# Mutating a nanobody against a Bacteroidota protein

The target is a carboxypeptidase regulatory-like domain-containing protein from Bacteroidota.

Target sequence: MKNMKMTVLALGVMTAGLFAFKGLETGSIKGTVTPADGAVKAWALSATDTLKADIMNGAFEIVNVKPGDYRLIIEAKAPYKSTAKDGVSVKDAQPTDVGEIKLDQ

Starting nanobody: QWQLVESGGGLVQAGGSLRLSCTASGFTVSKVLMGWYRQTAGNEREWVAFIYPFGLLDYADSVKGRFTISRDNAKNTVYLQMNSLKPEDTAVYYCAALDEGYPGSGRAKTYWGQGTPVTVSS

Co-folded model of the target and the binder:
Amino acid sequence: MKNMKMTVLALGVMTAGLFAFKGLETGSIKGTVTPADGAVKAWALSATDTLKADIMNGAFEIVNVKPGDYRLIIEAKAPYKSTAKDGVSVKDAQPTDVGEIKLDQ
Amino acid sequence: QWQLVESGGGLVQAGGSLRLSCTASGFTVSKVLMGWYRQTAGNEREWVAFIYPFGLLDYADSVKGRFTISRDNAKNTVYLQMNSLKPEDTAVYYCAALDEGYPGSGRAKTYWGQGTPVTVSS
């Protein structure tokens, strides 16, 4: 169990039974922000999990997202306000595209 | 290693106030996205408020104008001031620290306190 700090990654070839933990396929959450330099990071928060990605040239993709429902947080920088989008559902290994997020001041 | 200890919960009448505290050890609260979640019986935890490393604040719509998140870096402590409490605010409140990891990791890990119960009576 010492190697089981991560839920989805196990190399268990040396055991006679199953398995690495491959029971969860992961997807992603992607989108853009406007203006492109108004935010620095995107976060995806669920009851059990927290993921992040830097926003580069107004684009982000949060990877290794387990299926579930997420709150997406866009960490803005002044003068823009951080914003959130509820109800971001990740179903499987496909990207979930949240589209363009326009930042307010 | 990273530990969070909440305090300040209790029983209060509607319209009253409570201040929750979350003291951190193993890391510096000003370098981490800190927040509060709450959980009512039979429901998933829901976020309440965040304070970002550079000081921006974010609140759930249900608590805007009533709750204030803050931090005291000298005490390595984050606070949630809860005013104008309603029976709907009854929950177990959890402090959370969202570890960004090292650049390129892609994955933050959430550290939770044990929770502090808040009951708002009508």

All structures here are modelled, so every effect on binding is a prediction rather than a measurement.

## 1. E100→P

The starting design, our first incumbent, has no reliable pose on the target, so E100 in its CDR3 loop has no known partners. Does E100→P improve binding?

Result: No, predicted binding declines. The mutant also lacks a reliable pose. Proline removes a charge and restricts the backbone, but no contacts tell us which matters.

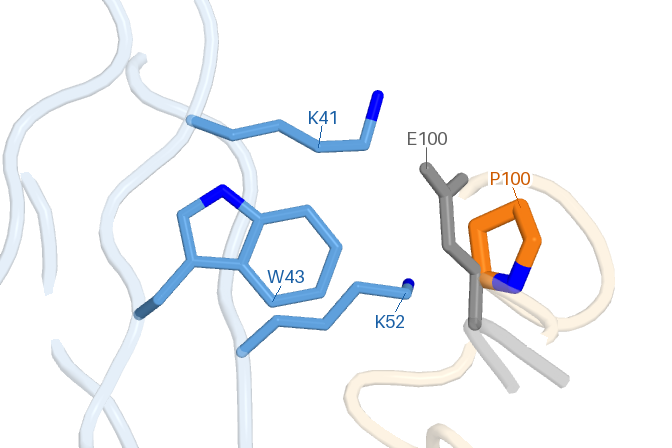
E100→P, with the old side chain in gray, the new one in orange, and target K41, W43 and K52 in blue. These views use one predicted model apiece and draw its polar contacts as dashes; the discussion ignores those that don't recur across predictions.

## 2. E100→L and A108→G

This mutant makes binder E100 hydrophobic and takes the methyl group off A108, another CDR3 residue without assigned contacts. Should we worry about binding?

Result: Yes, it is predicted to worsen. The binder's placement remains uncertain, and we cannot divide the blame between the mutations.

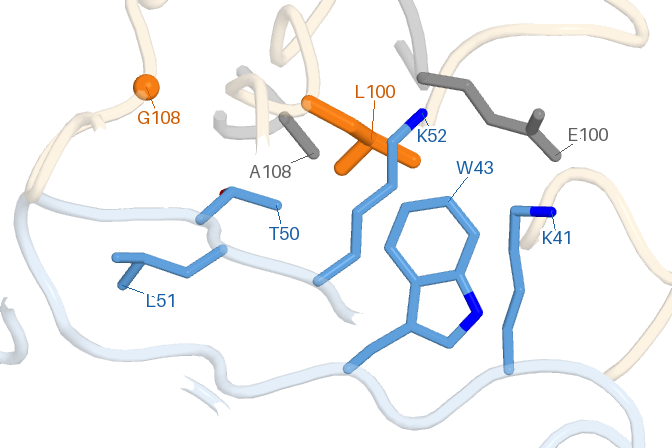
E100→L and A108→G, with target K41, W43, T50, L51 and K52.

## 3. F54→I

In the binder's CDR2, F54 has no established partner, and this mutation exchanges its aromatic ring for a branched aliphatic chain. Your verdict: tighter, looser or the same?

Result: Looser, by prediction. With no trustworthy complex, contacts cannot explain the decline.

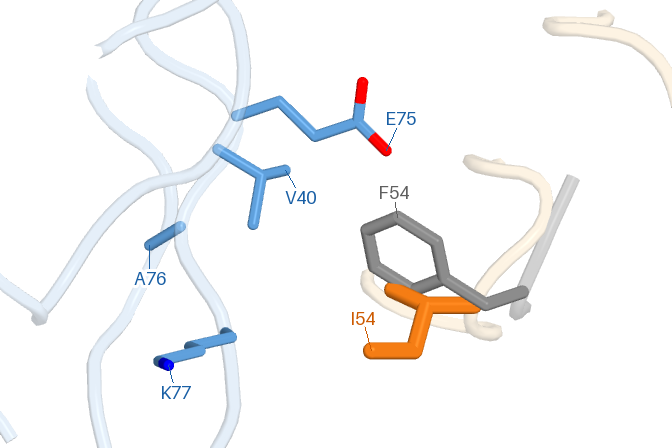
F54→I, with target V40, E75, A76 and K77.

## 4. E100→F and G106→P

Back in CDR3, where contacts are still undefined, binder E100 becomes aromatic and flexible G106 becomes rigid proline. Does binding rise?

Result: No, it is predicted to fall. The mutant finds no convincing pose, and either mutation could be responsible.

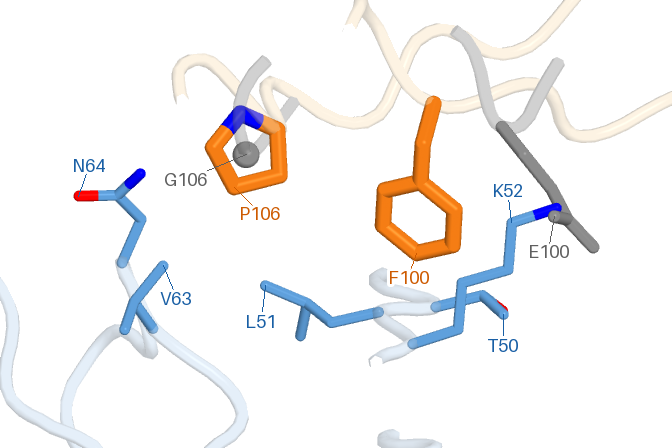
E100→F and G106→P, with the old binder laid onto the new pose beside target T50, L51, K52, V63 and N64.

## 5. S105→D

Binder S105, also in CDR3 and without known partners, trades its hydroxyl for a negative carboxylate. Is binding preserved?

Result: Yes, the prediction is essentially unchanged. That tells us little, since neither version docks convincingly, and the incumbent stays.

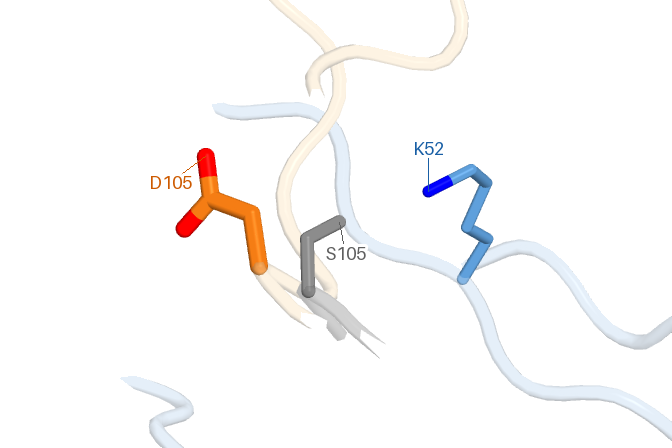
S105→D, with target K52.

## 6. A108→E

Now a longer, acidic side chain replaces binder A108, whose surroundings remain uncertain. Does this compromise recognition of the target?

Result: No, predicted recognition is about the same. There is still no dependable pose to interpret, and we keep the starting design.

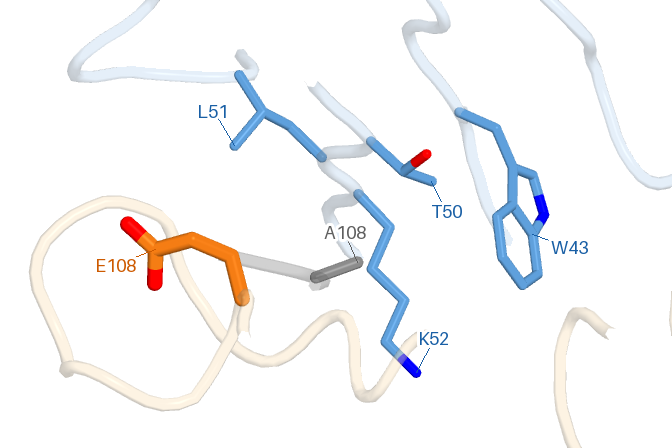
A108→E, with target W43, T50, L51 and K52.

## 7. F54→L

We return to binder F54 in CDR2, still without assigned contacts, and substitute leucine. Does this version bind better than the incumbent?

Result: Yes, predicted binding improves greatly, and this mutant becomes the incumbent. The nanobody now has a credible pose. Its L54 rests against target E75 and K77, and its backbone hydrogen-bonds to E75.

Why might leucine succeed where its isomer isoleucine does not? Shape is a likely answer. Leucine branches farther from the backbone than isoleucine and is smaller than phenylalanine, which may let it fit against the hydrocarbon stems of those charged residues.

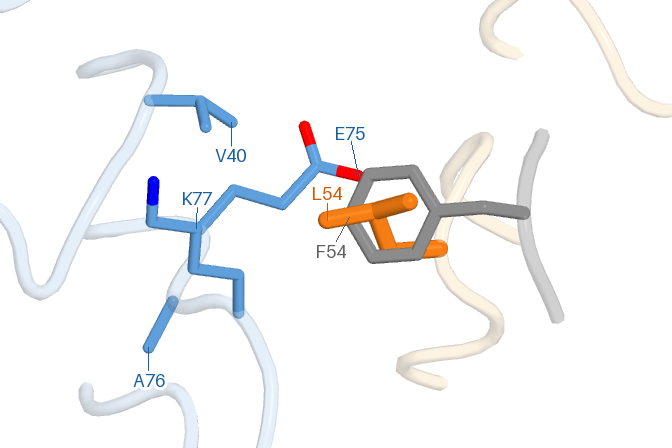
F54→L, with target V40, E75, A76 and K77.

## 8. D58→T

In the new incumbent, CDR2 residue D58 lies against target R71 and forms a salt bridge with it. Threonine is similar in size but neutral. Is there cause for concern?

Result: Yes, binding is predicted to worsen sharply. T58 only grazes target L45, R71 and I73, and binder A108 loses its packing against target T50. Target R71 gains a salt bridge with binder D61 and a hydrogen bond to the backbone of Y59, while the binder's like-charged K64 draws near. The new pairings apparently cannot replace the original bridge.

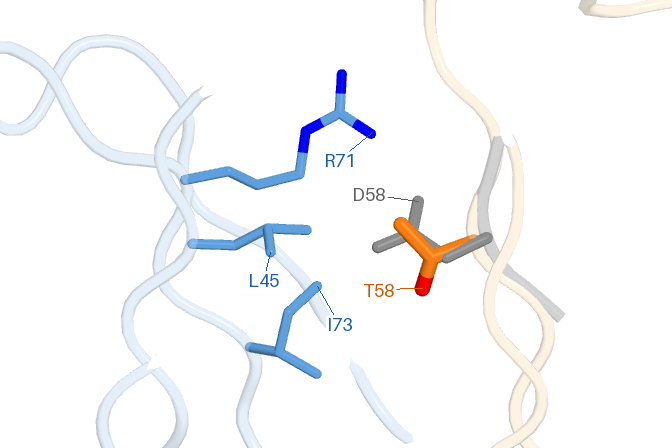
D58→T, with target L45, R71 and I73.

## 9. D58→I

Take the same binder aspartate, paired with target R71, and make it hydrophobic isoleucine. Tighter, looser or the same?

Result: Looser in the model, though less severely than with threonine. I58 sits against target R71 and I73, and the surrounding contacts shift as they do with threonine. Better packing may recover part of the loss, but both mutants suggest that the charge belongs at position 58. D58 stays.

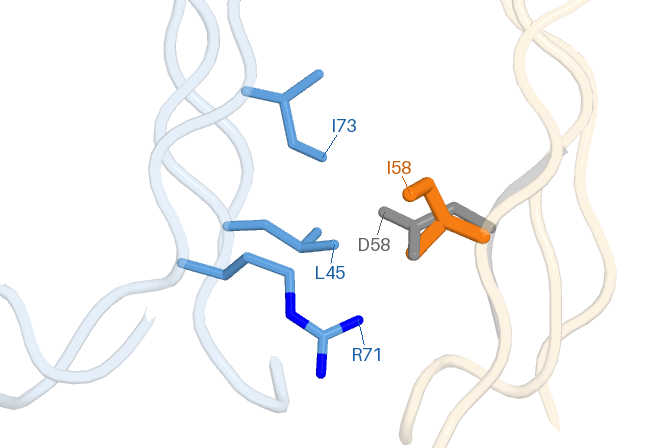
D58→I, with target L45, R71 and I73.

## 10. F50→M and L56→K

In CDR2, binder F50 contacts target L45, and binder L56 contacts target S82. They become flexible methionine and positively charged lysine. Does binding go up?

Result: No, it is predicted to fall steeply, and the pose is no longer reliable. Losing the ring against L45 or placing a charge beside S82 could each be costly, but this mutant cannot separate them. Neither is kept.

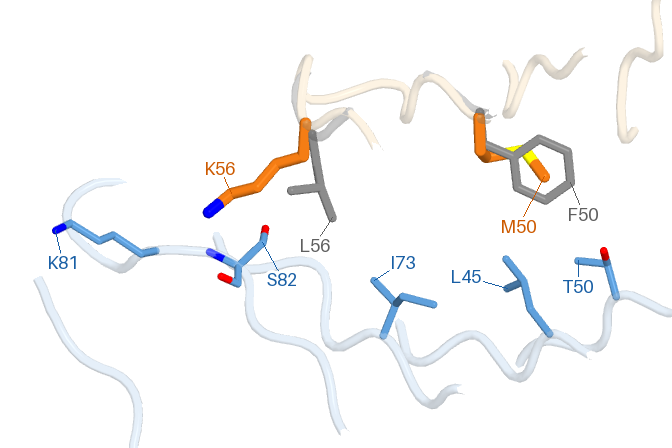
F50→M and L56→K, with the mutant laid onto the earlier design's pose beside target L45, T50, I73, K81 and S82.

## 11. Y52→W

Binder Y52, in CDR2, nestles against W43 and I73 on the target's strands. Tryptophan offers a larger aromatic surface. Is binding preserved?

Result: No, predicted binding is greatly reduced. W52 keeps target I73 but meets L45 in place of W43. Binder L54 loses both its hydrogen bond and its packing with target E75, and binder A108 stops packing against target T50. A new hydrogen bond from the backbone of binder G104 to target D54 does not compensate. The bulkier ring probably displaces neighbouring parts of the interface.

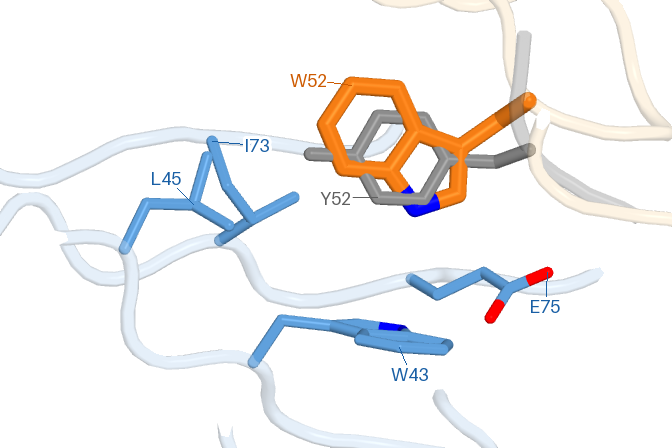
Y52→W, with target W43, L45, I73 and E75.

## 12. G106→L

Binder G106, in CDR3, makes a backbone-to-backbone hydrogen bond with K52 on a target strand. Does giving it a leucine side chain compromise recognition?

Result: Yes, predicted recognition suffers badly, and no dependable pose remains. Having no side chain may be what lets glycine bring the two backbones together.

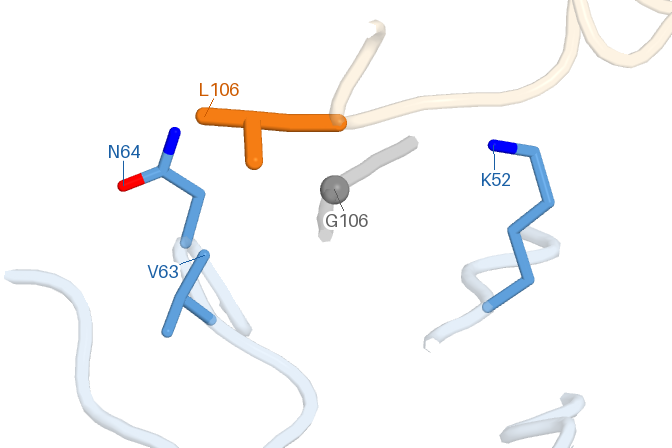
G106→L, with target K52, V63 and N64.

## 13. R107→P and A108→V

Next along CDR3, binder R107 only brushes target D49, T50 and L51, while binder A108 rests on target T50 and shares a backbone hydrogen bond with it. Do proline and valine here improve on the incumbent?

Result: Yes, predicted binding improves, and both mutations join L54 in the new incumbent. P107 settles against target L51 and N64. V108 retains both interactions with target T50 and also reaches K52. Proline may steady the loop while valine adds surface and favors an extended backbone, but the credit belongs to the pair.

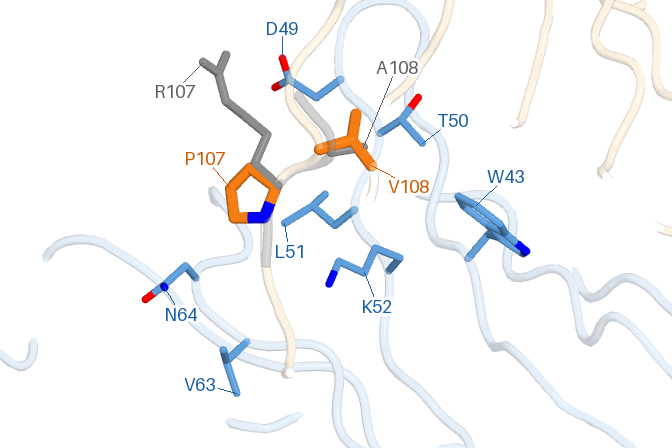
R107→P and A108→V, with target residues including T50, L51, K52 and N64.

## 14. L56→V

Binder L56, in CDR2, leans on S82 in a target loop. Valine is also hydrophobic, but one carbon smaller. Should that worry us?

Result: Yes, binding is expected to weaken, so leucine stays. V56 still meets target S82, and the contacts alone do not explain the loss. The shorter side chain may fit less snugly.

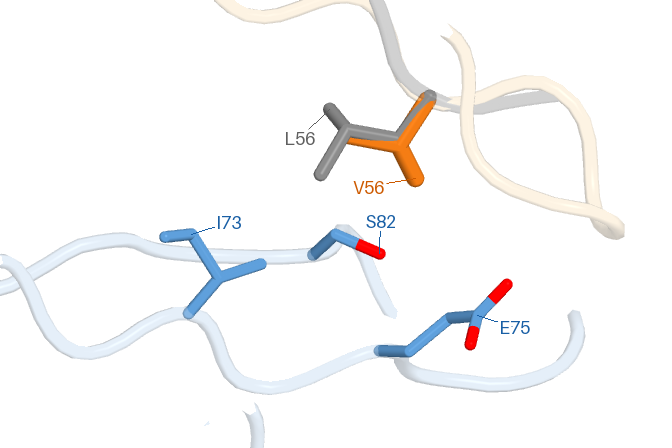
L56→V, with target I73, E75 and S82.

## 15. G106→I

Binder G106, now followed by P107 and V108, still pairs with the backbone of target K52. What is your call on isoleucine: tighter, looser or the same?

Result: Far looser, according to the model. I106 touches target V63 but lacks the backbone bond to K52. Binder Y102 and G104 also lose their hydrogen bonds to K52, while binder S105 gains one and leaves target A53. Together with the leucine mutant, this suggests that the loop cannot hold its arrangement with a bulky residue here.

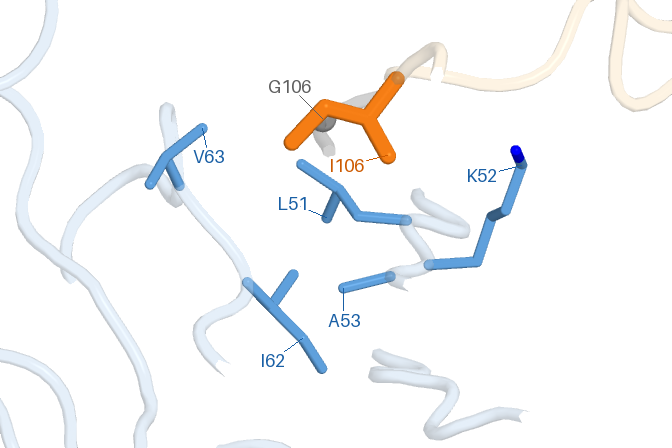
G106→I, with target L51, K52, A53, I62 and V63.

## 16. G104→A

Another CDR3 glycine, binder G104, hydrogen-bonds through its backbone to target K52. Alanine adds a methyl group. Does binding rise?

Result: No, predicted binding stays about level, and the incumbent remains. A104 makes only glancing contact with target K52, A53 and D54. Binder Y102 loses its bond to K52 and binder S105 its packing against target V63, but the backbone of binder P103 now bonds to K52. That exchange may offset the losses.

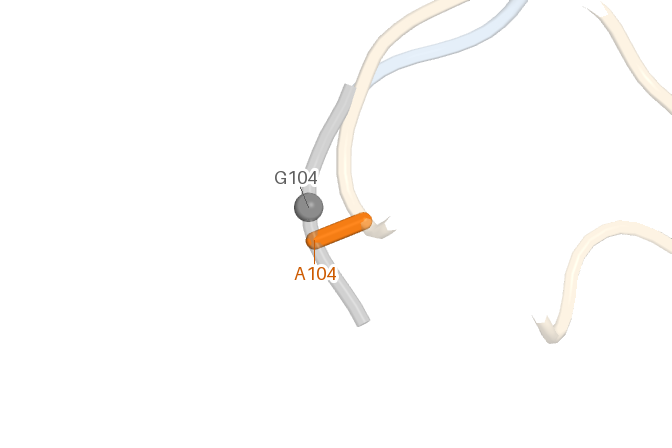
G104→A, with no target residue close enough to be drawn.

## What this target asks of a binder

The best design carries F54→L, R107→P and A108→V. It has a confidently modelled interface and is predicted to bind far better than the start.

Final sequence: QWQLVESGGGLVQAGGSLRLSCTASGFTVSKVLMGWYRQTAGNEREWVAFIYPLGLLDYADSVKGRFTISRDNAKNTVYLQMNSLKPEDTAVYYCAALDEGYPGSGPVKTYWGQGTPVTVSS

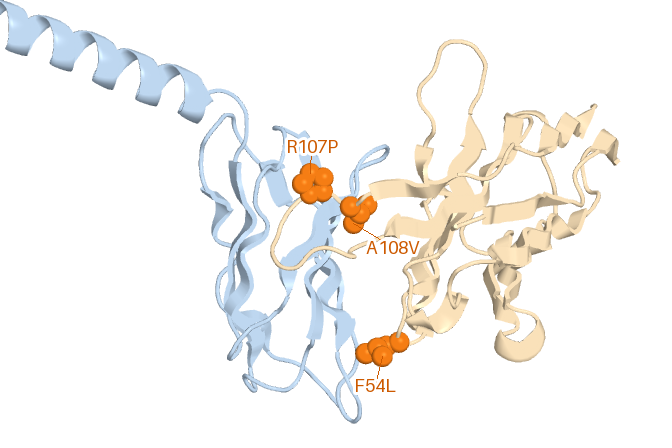
The whole final complex, with the target in pale blue, the binder in pale orange, and side chains that differ from the start as orange spheres.

In CDR2, the predictions favor closely matched shapes. Leucine at 54, against target E75 and K77, does much better than phenylalanine or isoleucine. Binder F50 and Y52 cover the hydrophobic patch of target W43, L45 and I73, helped from outside CDR2 by L33 and W47, which are untested. Position 56 prefers leucine to valine, and position 58 prefers aspartate, whose charge complements target R71.

In CDR3, they favor a backbone that runs along the target strand from T50 to K52, with glycine at 106 followed by the proline and valine pair. Binder E100 forms a salt bridge with target K41 in the final model, despite sitting near the like-charged D54. That supports keeping it, although its replacements are tested only in designs without a reliable pose.

The predictions argue against enlarging binder Y52 to tryptophan, shortening L56, neutralizing D58 or putting a bulky side chain at 106.